Sequence changes in a nanobody designed against DNA polymerase III subunit chi

The target was DNA polymerase III subunit chi from Chlamydiota, or possibly one domain of it.

Target sequence: MKTPSNSSSRAASSFPLPNLLKSLSMSISDLPTRVIFFQVRDTKLKLQRLAEMTQTHFEKRDPFIIFVEDIKAQTFVDDLLWKLPETSFLPHTATDDTTKDLVAITKSKTNVNQARSAFNLCPTPLLLEGPLRLIYDFEDLTSPSKKELSSLRFDAYKQAHYLIEAVTA

Starting nanobody, numbered sequentially like the target: QVQLVESGGGLVQPGGRLRLSCAASGFVFRLPLMQWYRQSPGTERELVAAILLSVGITDYGDSVKGRFTISRDNAKTTVYLEMNSLKPEDTATYYCSAFEIGKEYWGRGTQVTVSS

Structure prediction before any mutation:
């Protein structure tokens, strides 16, 4: 904001007009990240939501990334997505390295396929700066510890000014 | 097609133990999530325990954590619920459930009664 080349905002040194103009010039890609927060009381609903959202983004040719905590979670999700019903086709890659594949599963906290949409299966919030515009997460009521962690993720997204949409069914 | 049959229920004293079994036929160890639920008359069905069969990751409801253990046999046919330190409030019909994307399966249930 202090660059001399921004002449109209430089003349107004006593107020935040340059910051306001920058805010008004934001592209649609600079809008706040959306978080869709699925309430689940049952692990089967978690798996249904994961498969449904991943399939939806794949069918739109929209790069999609699934963040997992560890190798066991990565292996499970990889296996789950290969065993969808016969009428479904969902190619994907479990990797911590850069890939061009439309669907990636990673334990690396890195956006390995430059996705704009993600599913967070980690206990910690997904607060990566950059291209993510849409995050699916859980209000996980399957145990008290998961409920507490979900509340912490919710609060972190709220403090980061993400737009949270709660889904209860 | 997957079919689930629960067994091992019965009457037990408080502080006792039981082991429930869920005998499955079909694709038990390909993908499914297997779960135990319970229900007492006049209450909603409650999730008790879950196991992700391919990786052995388990989870438990609040009221049973530390007392119950879900496990699977390596012969690919049976899932267990080992119940220790049983309390009168554990009295319920216990149901086994299996899940694959697009379909879920339920057993008929087995009764567990904890009373002195």
């Amino acid at each position: 904001m202090k660059t001399p080349s921004n002449s109209s905002s430089r003349a107004a040194s006593s107020f935040p007009l340059p910051n306001l103009l920058k805010s008004l010039s934001m592209s649609i890609s600079d809008l706040p990240t959306r978080v869709i927060f699925f309430q689940v009381r049952d692990t089967k609903l978690k798996l249904q939501r994961l498969a449904e959202m991943t399939q939806t983004h794949f069918e739109k040719r929209d790069p999609f990334i699934i963040f997992v905590e560890d190798i066991k979670a990565q292996t499970f999700v990889d296996d789950l997505l290969w065993k969808l019903p016969e009428t479904s086709f969902l190619p994907h890659t479990a990797t911590d390295d850069t890939t061009k594949d439309l669907v990636a599963i990673t334990k690396s906290k890195t956006n390995v396929n430059q996705a704009r949409s993600a599913f967070n299966l980690c206990p910690t919030p997904l607060l990566l700066e950059g291209p993510l515009r849409l995050i699916y997460d859980f209000e996980d009521l399957t145990s008290p510890s998961k409920k507490e962690l979900s509340s912490l993720r919710f609060d972190a997204y709220k403090q980061a000014h993400y737009l949270i949409e709660a889904v209860t069914a | 097609q997957v079919q689930l049959v629960e067994s091992g229920g019965g009457l037990v004293q408080p502080g006792g133990r039981l082991r429930l079994s869920c005998a499955a036929s079909g694709f038990v160890f390909r993908l499914p999530l297997m779960q135990w639920y319970r229900q007492s008359p006049g209450t909603e069905r409650e999730l008790v325990a879950a196991i992700l069969l391919s990786v052995g990751i388990t989870d438990y409801g609040d009221s049973v954590k530390g007392r119950f253990t879900i496990s699977r046999d390596n012969a690919k046919t049976t899932v267990y619920l080992e119940m220790n330190s049983l309390k009168p409030e554990d009295t319920a019909t216990y149901y086994c459930s299996a899940f694959e994307i697009g379909k879920e399966y339920w057993g008929r249930g087995t009764q567990v009664t904890v009373s002195s």

All structures and binding outcomes were predictions from modeled interfaces, not measurements.

1. Leu31Glu changed a CDR1 residue with no consistent target contact in the starting nanobody, the first incumbent (the best design so far). With this change, the binder was predicted to bind far less tightly, and it was discarded. No reliable pose emerged. The contacts did not explain the loss, though leucine may have supported the loop's shape.

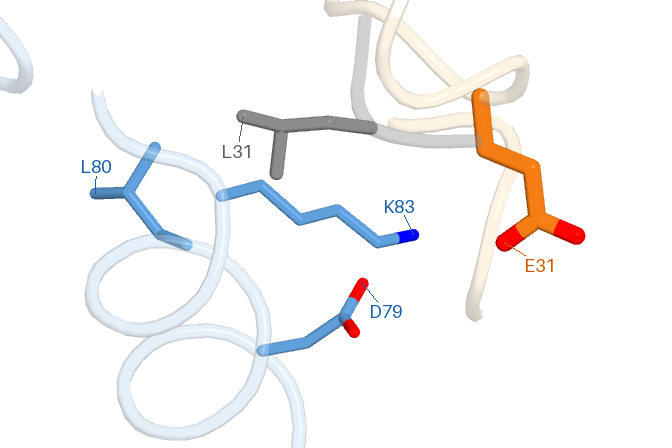
Leu31Glu overlaid on the earlier pose near target Asp79, Leu80 and Lys83, with the old side chain gray, the new one orange and target residues blue. In every panel, a dashed line is a polar contact in that particular model; the description keeps to bonds found in a majority of the models.

2. Asp59Ser replaced a CDR2 residue that formed a salt bridge with target Lys146. The modeled interface was much less stable, and the incumbent stood. The variant could not be placed with confidence, perhaps because a short, neutral serine could not sustain the charge pairing.

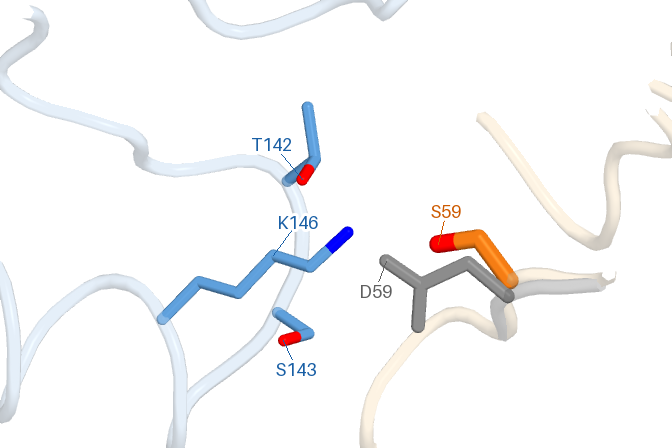
Asp59Ser overlaid on the earlier pose near target Thr142, Ser143 and Lys146.

3. Leu31Asn put a neutral amide at the CDR1 position that lacked a steady contact. The model suggested far lower affinity, and the change was dropped. The pose was again uncertain, so glutamate's charge alone was unlikely to explain the first trial.

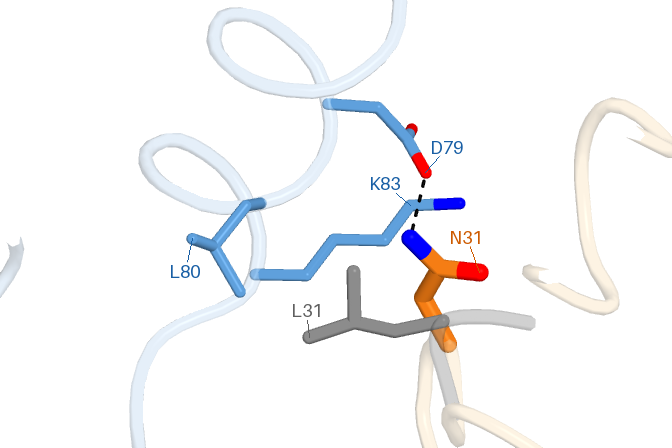
Leu31Asn near target Asp79, Leu80 and Lys83.

4. Ser54Tyr enlarged a CDR2 residue that only grazed target Phe76 and Asp79. Our calculations indicated that it strongly disfavored complex formation, and serine was kept. No dependable pose was found, possibly because there was too little room for an aromatic ring.

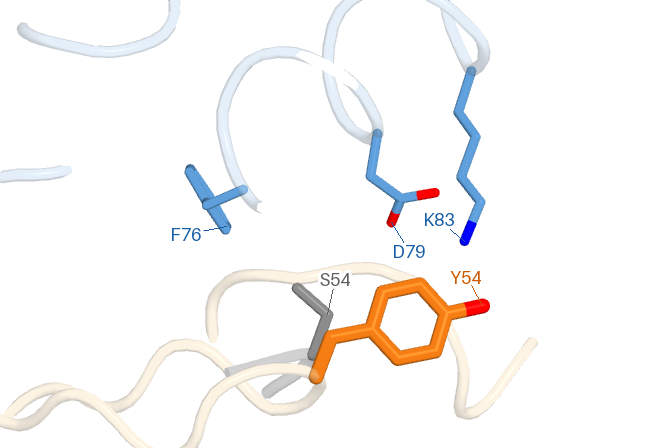
Ser54Tyr overlaid on the earlier pose near target Phe76, Asp79 and Lys83.

5. Val55Ile added a carbon to a CDR2 side chain resting against target Thr75 and Phe76. Predicted binding was better, and the variant became the incumbent. Ile55 kept Phe76 and exchanged Thr75 for Lys72, against which binder Ile57 no longer packed. The longer side chain may have covered this helical surface more effectively.

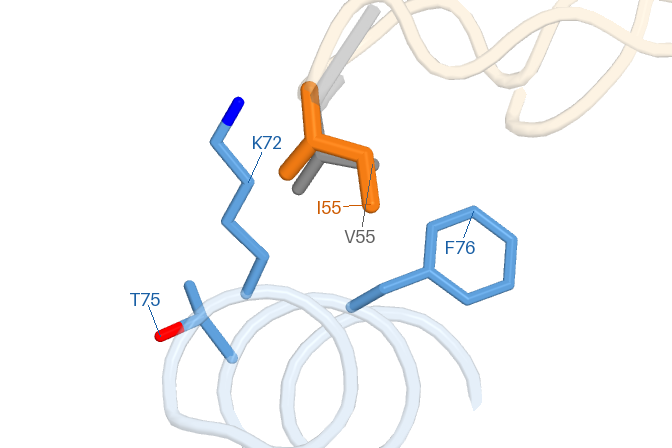
Val55Ile with target Lys72, Thr75 and Phe76.

6. Ser54Tyr + Ile55Leu + Ile101Tyr altered two CDR2 residues and one in CDR3. Ser54 had grazed target Phe76, Ile55 had met Lys72 and Phe76, and Ile101 had nestled among Leu47, Ala51, Leu80, Leu84 and Pro85. The binder was predicted to bind much less tightly, and the set was rejected. Its placement was unreliable. Tyr101 may have crowded the hydrophobic patch, but Ser54Tyr had already been damaging alone.

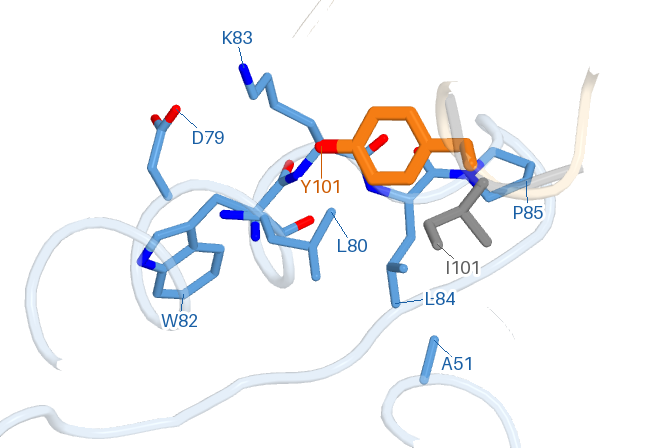
Ile101Tyr overlaid on the earlier pose near target Ala51, Leu80, Leu84 and Pro85.

7. Val28Thr + Leu33Met + Ile55Val combined two CDR1 changes with a CDR2 reversion. Val28 had no lasting contact, Leu33 lay against target Thr43, Lys44 and Leu47, and Ile55 against Lys72 and Phe76. The computed interface was far less stable, and none was retained. Without a credible pose, the loss could not be assigned to one change.

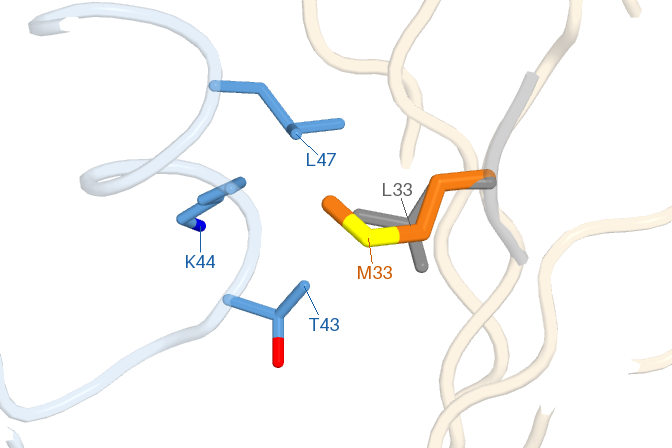
Leu33Met overlaid on the earlier pose near target Thr43, Lys44 and Leu47.

8. Leu33Asp + Leu52Gly + Asp59Gly replaced the residues contacting, respectively, target Thr43, Lys44 and Leu47; Phe76 (from CDR2); and Lys146. The model suggested much lower affinity, and the incumbent remained. No clear binding mode emerged. Removing two hydrophobic side chains and a salt bridge together probably left too little to hold the interface.

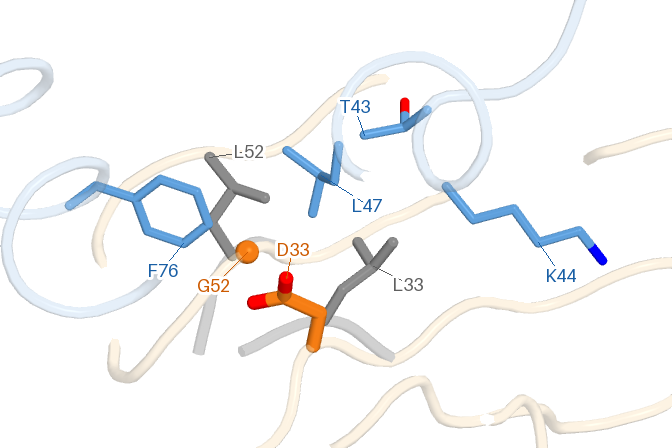
Leu33Asp + Leu52Gly overlaid on the earlier pose near target Thr43, Lys44, Leu47 and Phe76.

9. Leu33Met alone changed the residue lying against target Thr43, Lys44 and Leu47. Our calculations indicated that it greatly disfavored complex formation, and it was discarded. The pose shifted, and Met33 touched only Thr43. Hydrogen bonds from binder Gln35 and Tyr37 to target Asp42 disappeared, as did a backbone hydrogen bond between binder Arg30 and target Lys83. Leucine's branched shape, beyond its hydrophobicity, seemed to help seat the nanobody.

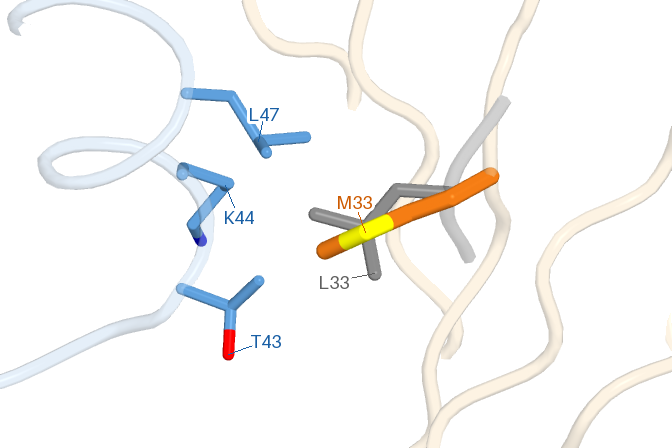
Leu33Met with target Thr43, Lys44 and Leu47.

10. Gln35Asn + Leu52Pro + Ser54Ala shortened a CDR1 residue hydrogen-bonded to target Asp42 and replaced two that touched Phe76, Leu52 firmly and Ser54 lightly. Predicted binding was far worse, and the set was dropped. The pose was unresolved. Asparagine may have fallen short of Asp42, or proline may have distorted CDR2.

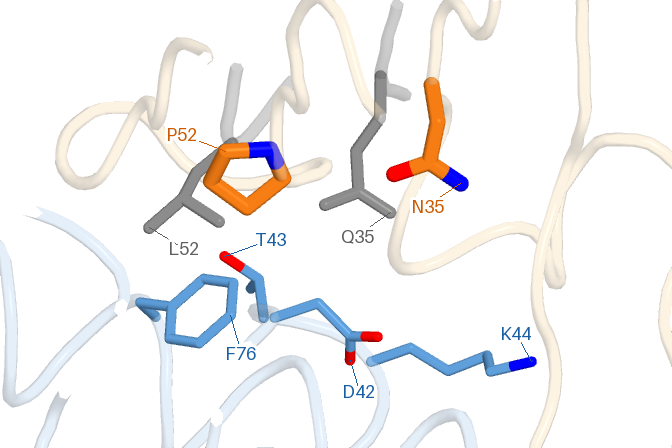
Gln35Asn + Leu52Pro near target Asp42, Thr43, Lys44 and Phe76.

11. Gln35Ile + Leu52Phe + Ile55Gln changed the hydrogen-bond partner of target Asp42 and two residues covering Phe76, of which Ile55 also met Lys72. The binder was expected to bind far less tightly, and the incumbent held. No trustworthy pose was obtained. The lost hydrogen bond, the added bulk and a polar group beside Phe76 were all possible causes.

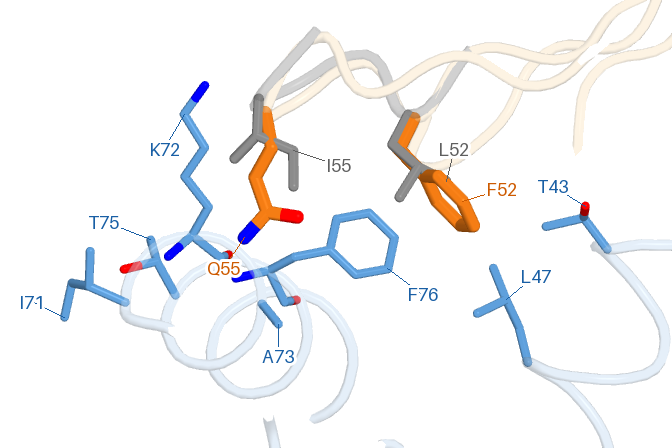
Leu52Phe + Ile55Gln overlaid on the earlier pose near target Leu47, Lys72, Thr75 and Phe76.

12. Leu31Asp placed a short acid at the CDR1 position without a regular target partner. The modeled interface was much less stable, and leucine stayed. The complex was poorly defined. Every polar replacement here had now fared badly, consistent with an indirect structural role for the hydrophobic side chain.

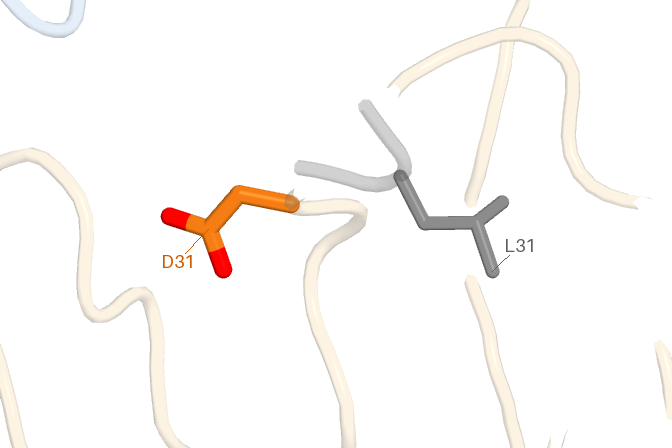
Leu31Asp overlaid on the earlier pose, with no target residue close enough to draw.

13. Leu33Tyr substituted an aromatic ring for the side chain touching target Thr43, Lys44 and Leu47. The model suggested far lower affinity, and the change was rejected. No convincing pose remained. Together with the methionine result, this implied a site fitted closely to leucine.

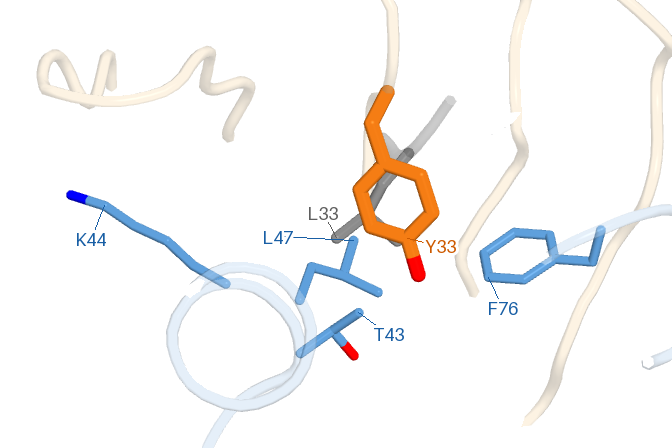
Leu33Tyr near target Thr43, Lys44, Leu47 and Phe76.

14. Pro32Leu + Ile57Thr + Lys103Thr changed one residue in each CDR. Pro32 had rested on target Phe76 and Leu80, Ile57 had brushed Lys72, and Lys103 had no steady contact. Our calculations indicated that the set strongly disfavored complex formation, and it was not kept. The pose was uncertain, and the contacts did not identify the cause.

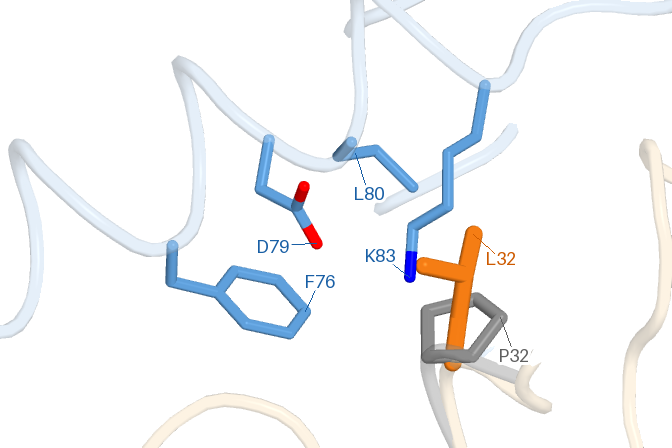
Pro32Leu overlaid on the earlier pose near target Phe76, Asp79, Leu80 and Lys83.

15. Pro32Ile + Leu52Ile + Ile55Val changed three residues bordering target Phe76; Pro32 also touched Leu80, and Ile55 touched Lys72. Predicted binding was better, and the variant became the incumbent. The pose shifted, with all three still on Phe76. Ile32 kept Leu80 and added Lys83, while Val55 traded Lys72 for Thr75. Binder Phe29, Arg30 and Ser54 gained packing against target Lys83, Pro85 and Asp79, respectively. Binder Arg30 lost its backbone hydrogen bond to Lys83, and Leu33 left target Thr43 and Lys44. Broader CDR1 contact with the helix end and following loop may have outweighed these losses.

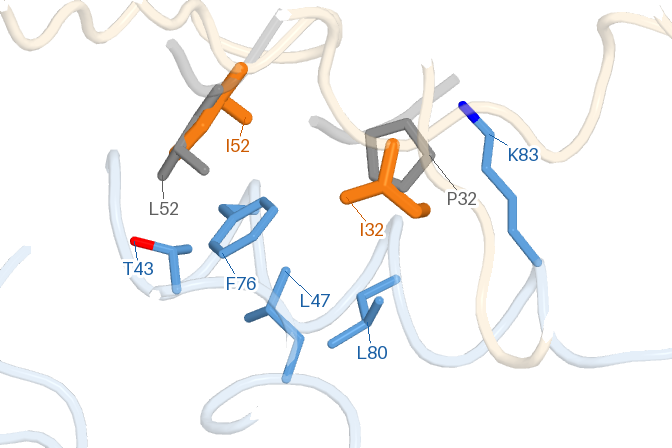
Pro32Ile + Leu52Ile with target Thr43, Leu47, Phe76, Leu80 and Lys83.

16. Ile52Arg introduced a long, charged side chain where isoleucine had contacted target Phe76. The binder was predicted to bind much less tightly, and the change was discarded. It had no reliable pose, probably because arginine was too large and costly to bury against this nonpolar surface.

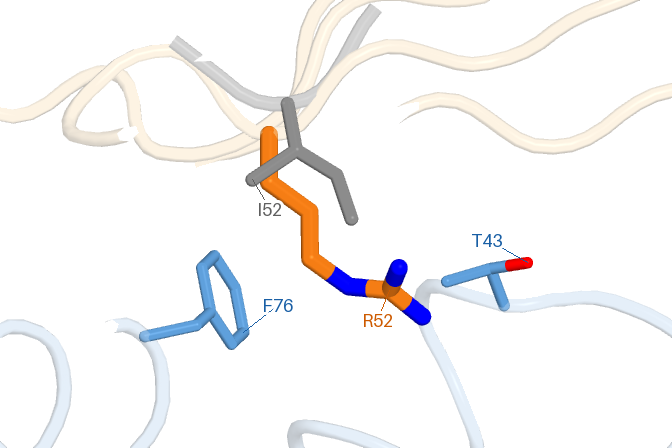
Ile52Arg near target Thr43 and Phe76.

17. Ile52Leu restored the original residue at that contact with target Phe76. The modeled interface was more stable, and the variant became the incumbent. Leu52 still met Phe76, while binder Leu33 regained target Thr43 and binder Ser97 in CDR3 formed a hydrogen bond to target Lys44. Binder Tyr37 lost a hydrogen bond to Lys44, Ile32 left target Phe76, and binder Phe99 left target Gln48. Leucine's branching farther from the backbone may have let the loops settle better, although these mixed changes gave no clear explanation.

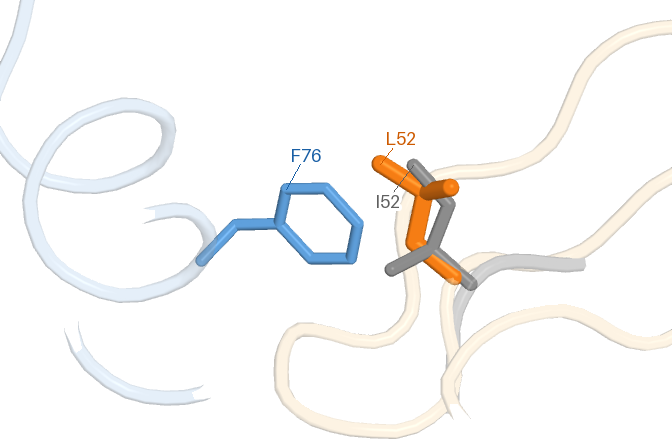
Ile52Leu with target Phe76.

The design from trial 17 was the best overall: QVQLVESGGGLVQPGGRLRLSCAASGFVFRLILMQWYRQSPGTERELVAAILLSVGITDYGDSVKGRFTISRDNAKTTVYLEMNSLKPEDTATYYCSAFEIGKEYWGRGTQVTVSS

Its interface was modeled with confidence, and its predicted binding was far better than at the start. Because positions 52 and 55 had reverted, Pro32Ile was the only net change and accounted for that predicted gain.

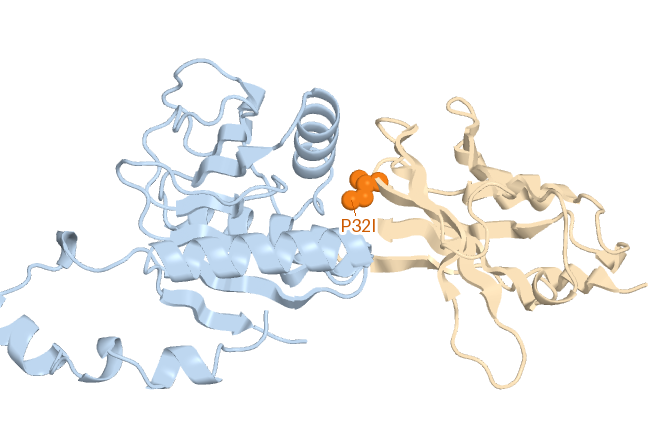
The final complex, with the target pale blue, the binder pale orange and the side chain differing from the start as orange spheres.

The predictions favored aliphatic side chains of particular shapes against the target's helices. These were binder Ile32 on target Leu80 and Lys83, Leu33 on Thr43, Leu52 on Phe76, and Ile101 among Leu47, Gln48, Ala51, Leu80, Leu84 and Pro85. Position 55 accepted valine or isoleucine beside target Phe76. Binder Ile57 covered target Lys72, Phe99 covered Lys44 and Leu47, and the small Ser54 met Asp79.

Further contacts framed this core. Binder Phe29 lay against target Lys83, while Arg30 ran along the target loop from Lys83 to Glu86 and hydrogen-bonded to the Leu84 backbone. Target Lys44 took a salt bridge from binder Glu104 and a hydrogen bond from Ser97, and target Gln48 bonded to the backbone of binder Gly102. Apart from Pro32Ile, the support for these assignments came from the modeled structure and from single changes at only a few of the positions.

The predictions argued against polar residues at binder position 31, methionine or tyrosine at 33, arginine at 52 and tyrosine at 54, and preferred leucine to isoleucine at 52. They also favored keeping Asp59, although its salt bridge to target Lys146 was absent from the final interface.